# Nanobody mutations against a Rhodospirillales anti-sigma factor antagonist

The target is an anti-sigma factor antagonist from Rhodospirillales.

Target sequence: MHTHLESFSDSLVVTLSGRLTFAENGAFRQVVEDLAGSDRLAVVVDLGGLDFMDSAGMGLLLVARDVVAARGGHVSLRAAQGQVARMLRLAKFGDFFTLDFECAQV

Starting nanobody, numbered sequentially like the target and not by an antibody scheme: DVQLQESGGGLVQAGGSLRLSCAASGSISDLLLMGWWRQAPGKEREFVARINKKGKTGLADSVKGRFTISIDSAENTLALQMNRLKPEDTAVYYCFAVNLGVYWGQGTQVTVSS

The two are predicted to dock like this:
Amino acid sequence: MHTHLESFSDSLVVTLSGRLTFAENGAFRQVVEDLAGSDRLAVVVDLGGLDFMDSAGMGLLLVARDVVAARGGHVSLRAAQGQVARMLRLAKFGDFFTLDFECAQV
Amino acid sequence: DVQLQESGGGLVQAGGSLRLSCAASGSISDLLLMGWWRQAPGKEREFVARINKKGKTGLADSVKGRFTISIDSAENTLALQMNRLKPEDTAVYYCFAVNLGVYWGQGTQVTVSS
């Protein structure tokens, strides 16, 4: 998994690429540190570069949401496609995040 | 796993002050973020204040200029100094901490009488 963070005047964008699975715990710890250290209330997680995600990877996204929410912010997910978008729809992640991609069916 | 315990709540007259403390089970220096939320009866939980590992703070607009958040490294505690208290500040105050997960205290009651 590769990660890229960009700070804008009113938002933080976290771009994830490759695979988001249990094996990514170490790389995701750095993302959590960066999220906790940011003062941006609007956080966007861009998933357009992810090719695969499993249930452990979805749990890591929930950790990111909880960290940002604890400091008064919110997380939206964008650009998910293919298998990743299908996993998010099946797990009903619209209940936990603002989703910025097509979610018409499974 | 981080265990948190709040203290310092109580009854105070409007215009008064209280200092809340939050004790953590490990070294506070290992935590990425700490802060406070509150919940008044019949209302949703409301963010109050946060402080990160580098000492940078953020406060809700409703408490800016009246509340101060700080870390006391010698006592290994998070503190919330609450000045010029209003009846609207009446709530249960919850401490939180972040260390690869979010942990919450049990809450302490603050009651501001008019």

All structures and binding outcomes described here are computed, and none has been measured.

## Candidate 1: p.Leu33Met

With p.Leu33Met in the nanobody's CDR1, predicted affinity decreases. Leu33 rests against target Arg71, and the longer methionine keeps that contact while also reaching target Ala36. The added contact does not explain the loss. The starting design remains the parent sequence, the best so far and the basis for the next comparison.

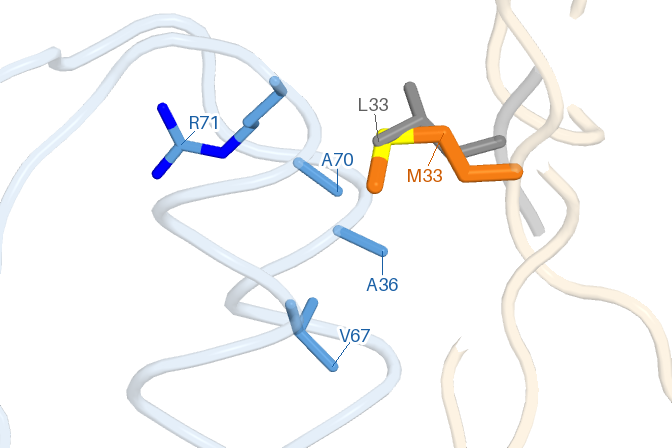
p.Leu33Met near target Ala36, Val67, Ala70 and Arg71, with the old side chain gray, the new one orange and target residues blue. Each close-up shows one of several predicted models, with close polar atoms joined by dashes; only those that persist from model to model count as bonds in the text.

## Candidate 2: p.Leu32Phe, p.Phe96Val and p.Leu100Phe

Together, p.Leu32Phe in CDR1 and p.Phe96Val and p.Leu100Phe in CDR3 are predicted to impair binding. In the parent sequence, Leu32 touches target Val32 and Glu33, Phe96 covers target Ala70, and Leu100 meets target Arg29 and Val32. The model cannot place the mutant reliably, so there are no new contacts to read and no single mutation to blame. All three are dropped.

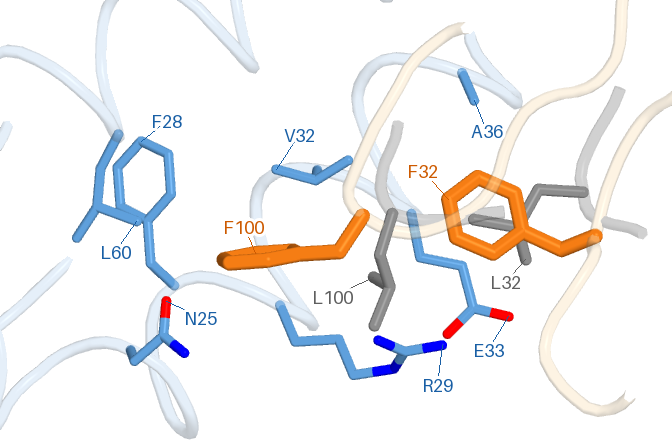
p.Leu100Phe and p.Leu32Phe, with target residues including Phe28, Arg29, Val32, Glu33 and Leu60.

## Candidate 3: p.Arg50Thr

The CDR2 mutation p.Arg50Thr ranks lower and is not kept. The nanobody's Arg50 lies against target Arg71, an arrangement arginines can adopt despite their like charges. Threonine may be too short to replace that contact, though the mutant has no dependable pose in which to check.

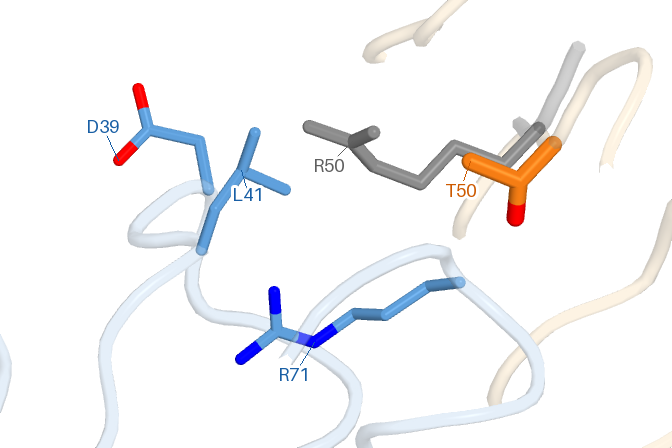
p.Arg50Thr beside target Asp39, Leu41 and Arg71.

## Candidate 4: p.Asp30Gly

For p.Asp30Gly in CDR1, the predicted effect is negative. Neither residue makes a consistent contact with the target, so the interface offers no explanation. Glycine might loosen the loop, but that is conjecture. Asp30 stays.

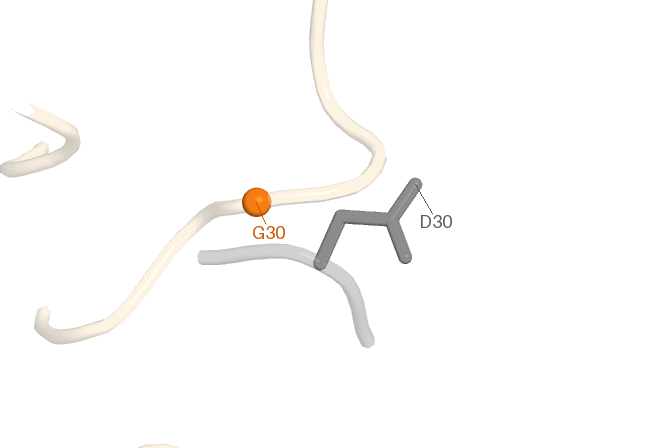
p.Asp30Gly, with no target residue near enough to be drawn.

## Candidate 5: p.Leu32Phe, p.Lys56Arg and p.Leu100Phe

When p.Leu32Phe, p.Lys56Arg and p.Leu100Phe are combined, predicted affinity increases, and this becomes the parent sequence. Phe32 keeps the leucine's contacts with target Val32 and Glu33, and Arg56 in CDR2 preserves the lysine's salt bridge to target Asp39. Phe100 extends beyond target Arg29 and Val32 to Phe28 and Leu60, hydrophobic partners for its ring. Elsewhere, the nanobody's Leu33 gains target Ala36, and its Lys53 forms a salt bridge with target Glu33.

The credit cannot be divided here. Since candidate 2 carries the same two phenylalanines, p.Phe96Val is a suspect in that loss, but the candidates also differ at position 56.

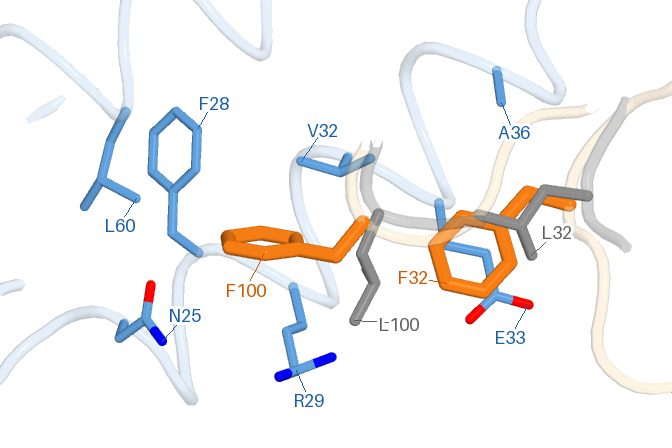
p.Leu100Phe and p.Leu32Phe near target Phe28, Arg29, Val32, Glu33 and Leu60.

## Candidate 6: p.Val98Ile

By the model, p.Val98Ile in CDR3 makes the nanobody far less likely to bind. Val98 sits against target Val67, and with isoleucine no convincing complex emerges. So large a penalty for one extra carbon suggests a snug site with no room to spare. Valine is retained.

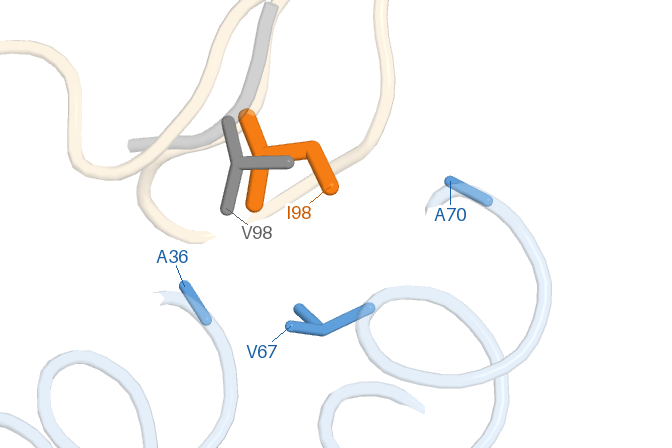
p.Val98Ile facing target Ala36, Val67 and Ala70.

## Candidate 7: p.Leu33Thr

With p.Leu33Thr, predicted affinity decreases sharply, and the mutation is discarded. Leu33 now spans target Ala36 and Arg71, whereas the mutant's placement is uncertain. A short, polar side chain probably cannot fill the space between that alanine and the arginine.

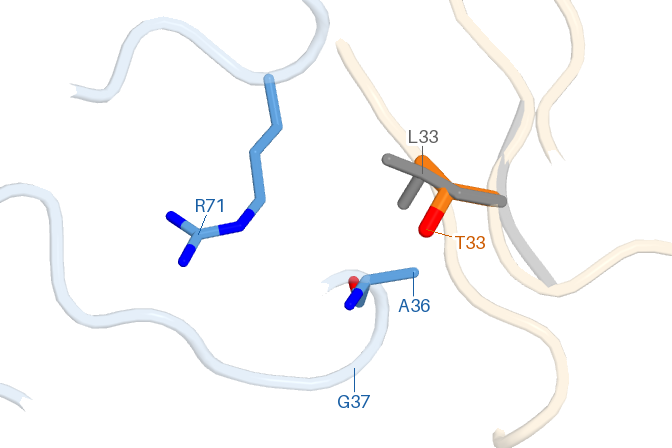
p.Leu33Thr laid onto the parent sequence's pose, near target Ala36, Gly37 and Arg71.

## Candidate 8: p.Val102Phe

The CDR3 mutation p.Val102Phe ranks much lower. Val102 fits against Asp66, Val67 and Ala70 on a target helix. The model finds no trustworthy pose for the phenylalanine version, plausibly because a ring is too bulky for that surface. The parent sequence is unchanged.

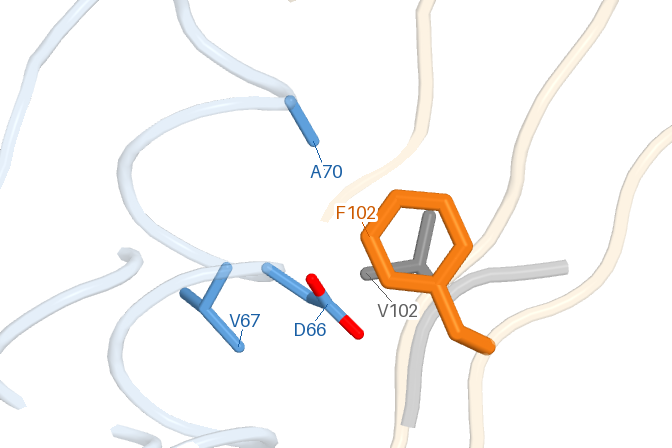
p.Val102Phe beside target Asp66, Val67 and Ala70.

## Candidate 9: p.Phe100Met

Next, p.Phe100Met is predicted to improve binding and is carried forward. Methionine keeps target Arg29 and Val32 but gives up Phe28 and Leu60, while the nanobody's Phe32 gains target Arg29. The deeper reach of Phe100 therefore seems dispensable. A flexible hydrophobic chain may let the two nanobody residues share this helix more comfortably.

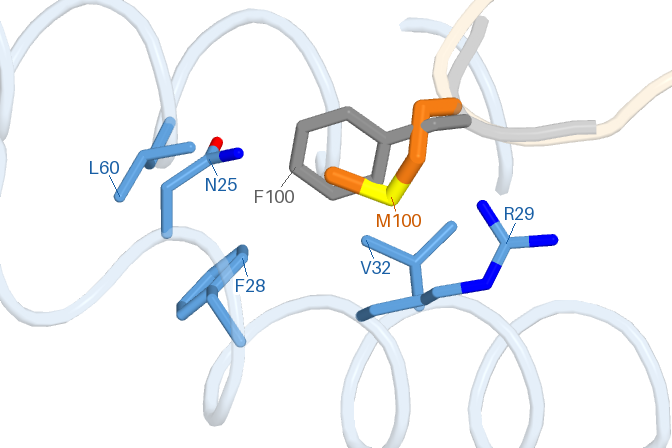
p.Phe100Met among target Phe28, Arg29, Val32 and Leu60.

## Candidate 10: p.Phe32Leu, p.Leu33Ala and p.Asn52Thr

The set of p.Phe32Leu, p.Leu33Ala and p.Asn52Thr has a negative predicted effect and is not adopted. Leu32 keeps target Val32 and Glu33 but trades Arg29 for Ala36. Ala33 loses the leucine's hold on target Ala36 and Arg71. In CDR2, Thr52 only grazes target Ala36 and Gly37, where asparagine made a hydrogen bond to the Gly37 backbone. The nanobody's Arg50 gains a hydrogen bond to the backbone of target Ser38, but also has its charge close to that of target Arg71. Any of the three mutations could contribute to the loss.

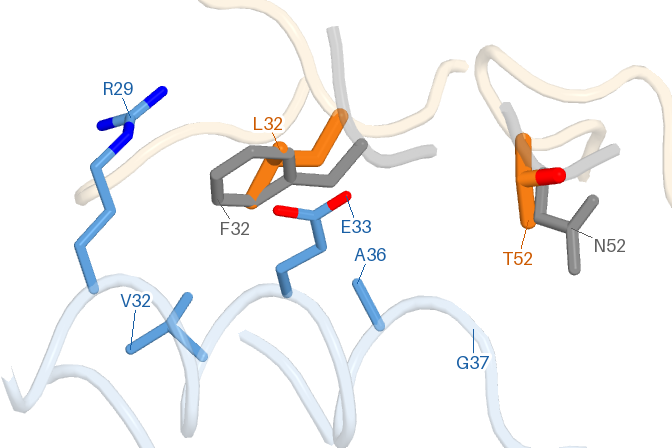
p.Phe32Leu and p.Asn52Thr near target Arg29, Val32, Glu33, Ala36 and Gly37.

## Candidate 11: p.Leu33Met

On the current background, p.Leu33Met ranks higher and joins the parent sequence. Methionine touches target Ala36 and Arg71, as leucine does, but the nanobody's Arg50 gains hydrogen bonds to the backbone of target Ala36 and Ser38. The same mutation ranks lower in candidate 1, so its value appears to depend on the intervening changes at positions 32, 56 and 100. The benefit may come through how the neighbors settle.

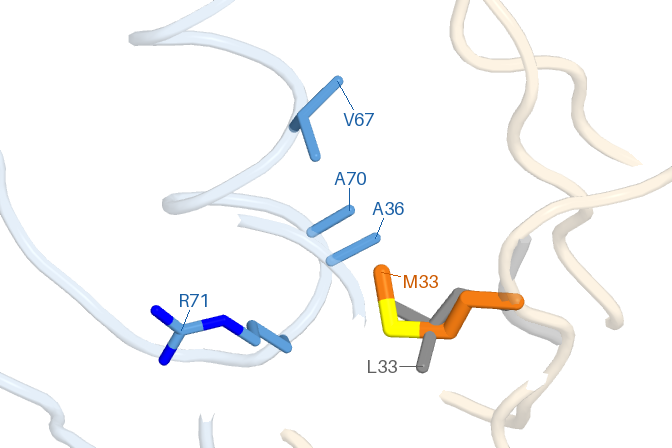
p.Leu33Met with target Ala36, Val67, Ala70 and Arg71.

## Candidate 12: p.Asn52Thr

With p.Asn52Thr alone, predicted affinity increases, giving a new parent sequence. Threonine gives up the asparagine's packing and backbone hydrogen bond at target Gly37, and merely brushes Ala36 and Gly37. The nanobody's Arg50 also loses its bond to target Ala36. In return, Met33 reaches target Val67 and Ala70, and Arg56 lies more fully against target Asp39.

Better packing nearby seems to outweigh the lost hydrogen bonds. This also points to the CDR1 mutations as the likelier cause of the loss in candidate 10.

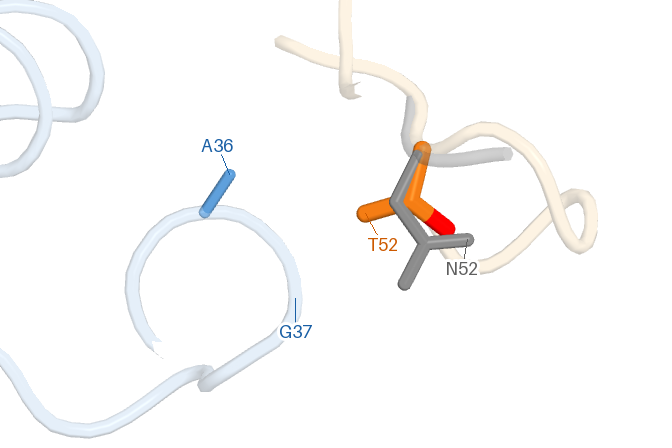
p.Asn52Thr next to target Ala36 and Gly37.

## Candidate 13: p.Asp30Asn

The mutation p.Asp30Asn is predicted to impair binding, so aspartate stays. Both residues only skim target Arg29. The nanobody's Arg56 gains a hydrogen bond to the backbone of target Gly37, while Val102 loses target Val67. Both glycine and asparagine remove a negative charge, so a longer-range attraction to Arg29 may matter, although direct contacts do not establish it.

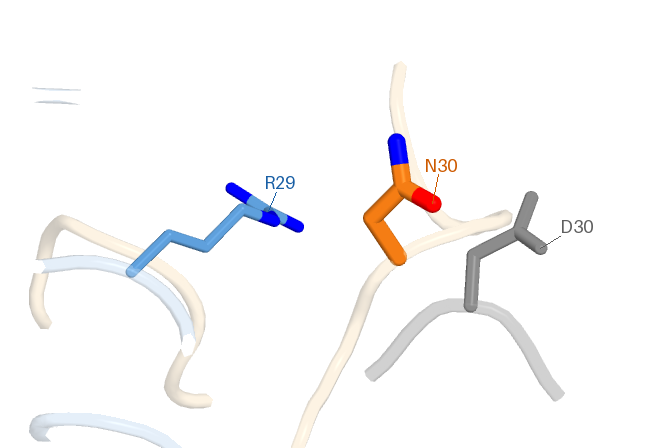
p.Asp30Asn near target Arg29.

## Candidate 14: p.Arg50His

For p.Arg50His, the predicted effect is strongly negative, and the mutation is rejected. Histidine still touches target Arg71 and removes the close pairing of positive charges, but it loses the hydrogen bond to the backbone of target Ser38. The nanobody's Arg56 loses its packing against target Asp39, and Val102 leaves target Val67 and Ala70. Taken with the threonine result, this suggests that arginine's reach helps seat the wider interface and is worth any repulsion.

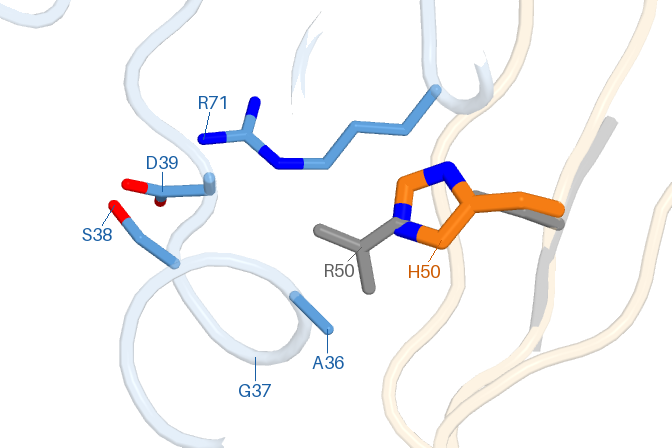
p.Arg50His with target residues including Ser38, Asp39 and Arg71.

## Candidate 15: p.Phe32Leu

Taken alone, the reversion p.Phe32Leu ranks lower. Leucine still meets target Val32 and Glu33 but no longer reaches Arg29. This isolates a contribution from the nanobody's Phe32, probably because its broad ring covers more of the helix, and phenylalanine is kept.

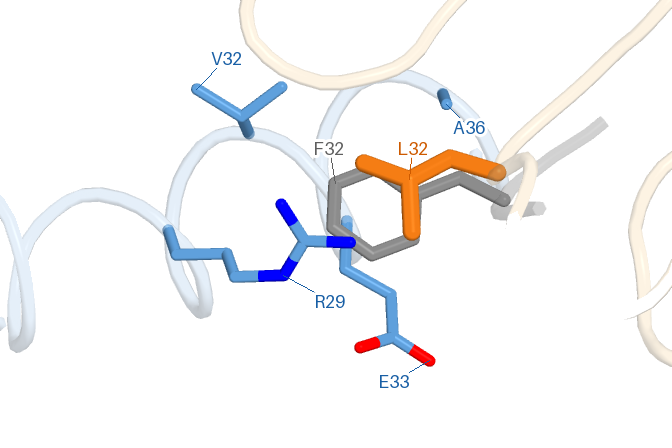
p.Phe32Leu against target Arg29, Val32, Glu33 and Ala36.

## Candidate 16: p.Arg56Tyr

With p.Arg56Tyr, the model finds the nanobody less likely to bind. Arginine's salt bridge and packing with target Asp39 give way to a glancing contact with Gly37. The nanobody's Val102 also loses target Val67 and Ala70, and a new salt bridge from its Asp30 to target Arg29 does not compensate. A neutral ring seems a poor partner for this acidic loop residue, and Arg56 remains.

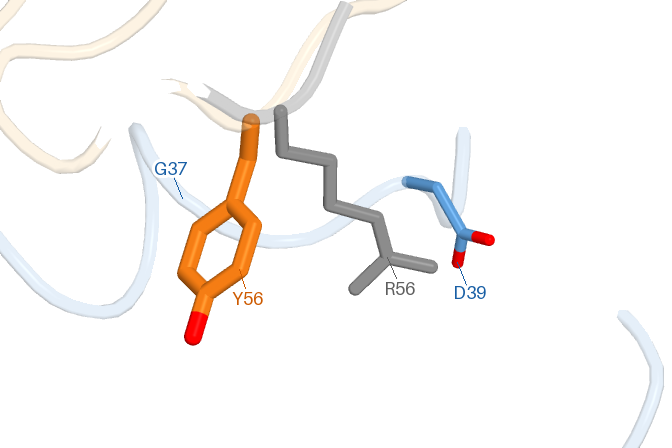
p.Arg56Tyr near target Gly37 and Asp39.

## Candidate 17: p.Asn99Glu

In CDR3, p.Asn99Glu leaves predicted affinity about the same. Asparagine lies at the fringe of target Arg29, Val32 and Val67, whereas glutamate leans on Arg29 and forms a salt bridge with it. The nanobody's Arg50 regains its bond to the backbone of target Ala36, but Arg56 loses its packing against target Asp39. These changes may cancel, or the new ion pair may merely repay the cost of shedding water. The mutation is not carried forward.

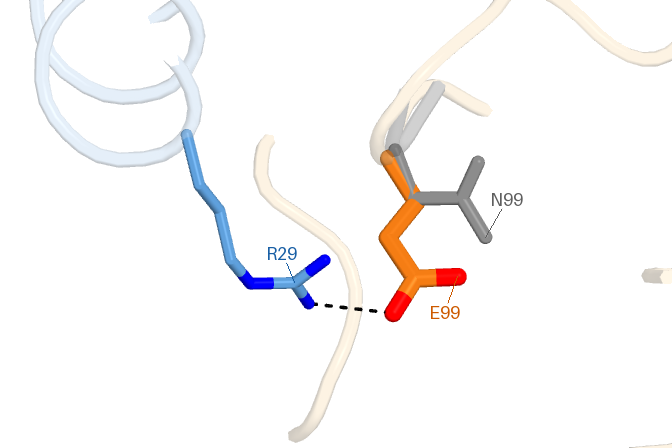
p.Asn99Glu beside target Arg29.

## Candidate 18: p.Phe32Glu

The mutation p.Phe32Glu is predicted to impair binding and is set aside. Glutamate loses the ring's contacts with target Arg29 and Val32 and puts a negative charge next to target Glu33. The salt bridge from the nanobody's Lys53 to that glutamate disappears, as does the contact of Val102 with target Val67. Repulsion and lost hydrophobic cover probably both contribute.

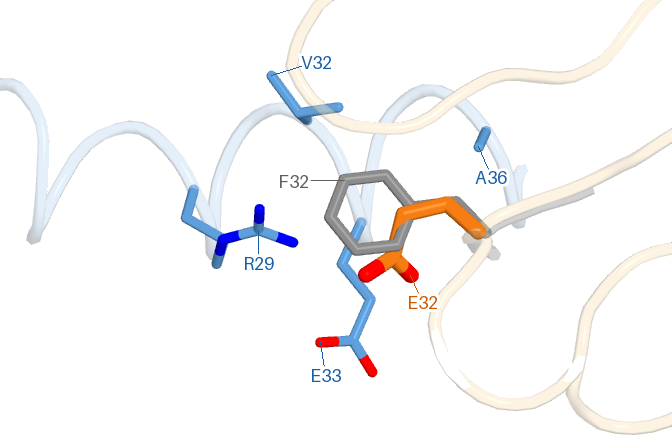
p.Phe32Glu facing target Arg29, Val32, Glu33 and Ala36.

## Candidate 19: p.Arg56Lys

The reversion p.Arg56Lys ranks about level with the parent sequence, which keeps arginine. Lysine stays against target Asp39 without the salt bridge and forms a hydrogen bond to the backbone of target Gly37. Set beside tyrosine, this suggests that a long, positive side chain matters more than the exact bond it makes.

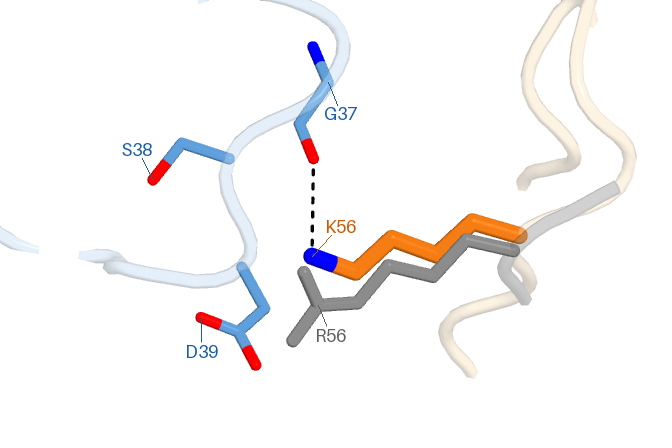
p.Arg56Lys near target Gly37, Ser38 and Asp39.

## What the predictions favor for this target

The best design is candidate 12, which ranks far higher than the start and has a confidently modelled interface. Relative to the starting nanobody, it carries p.Leu32Phe, p.Leu33Met, p.Asn52Thr, p.Lys56Arg and p.Leu100Met.

Final sequence: DVQLQESGGGLVQAGGSLRLSCAASGSISDLFMMGWWRQAPGKEREFVARITKKGRTGLADSVKGRFTISIDSAENTLALQMNRLKPEDTAVYYCFAVNMGVYWGQGTQVTVSS

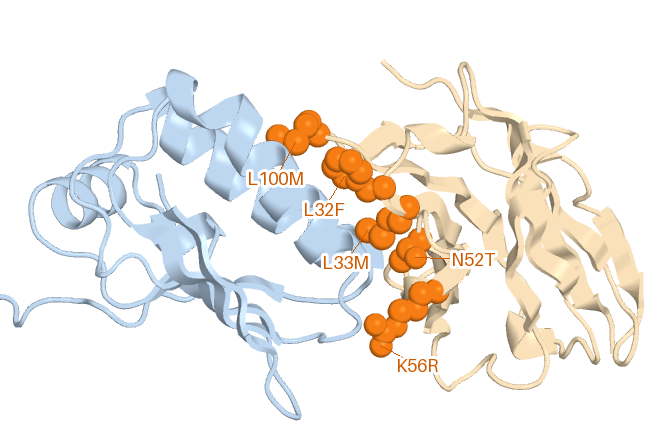
The whole final complex, with the target pale blue, the nanobody pale orange and the side chains that differ from the start as orange spheres.

The predictions favor well-fitted hydrophobic cover over two target helices. Along target Arg29, Val32 and Glu33, that means an aromatic residue at nanobody position 32 and a flexible methionine at 100. Around target Asp66, Val67 and Ala70, it means compact valines at 98 and 102, with Phe96 over Ala70. Met33 links the helices, from target Ala36 to Val67, Ala70 and Arg71, although it beats leucine only in the later background. Framework Trp37 and Phe47, neither of them varied, meet target Ala70 to Gly72, with Trp37 bonding to the Ala70 backbone.

On the polar side, the model prefers Arg50 reaching the backbone of target Ser38, arginine or lysine at 56 facing target Asp39, and Asp30 left in place. The nanobody's Lys53 pairs with target Glu33, and a small threonine at 52 appears to let its neighbors pack better.

The changes to avoid are extra bulk at 98 or 102, short side chains at 33 or 50, an acid at 32, and a neutral ring at 56. An added salt bridge or hydrogen bond does not by itself raise predicted affinity, so each mutation is best judged by its effect on the whole interface.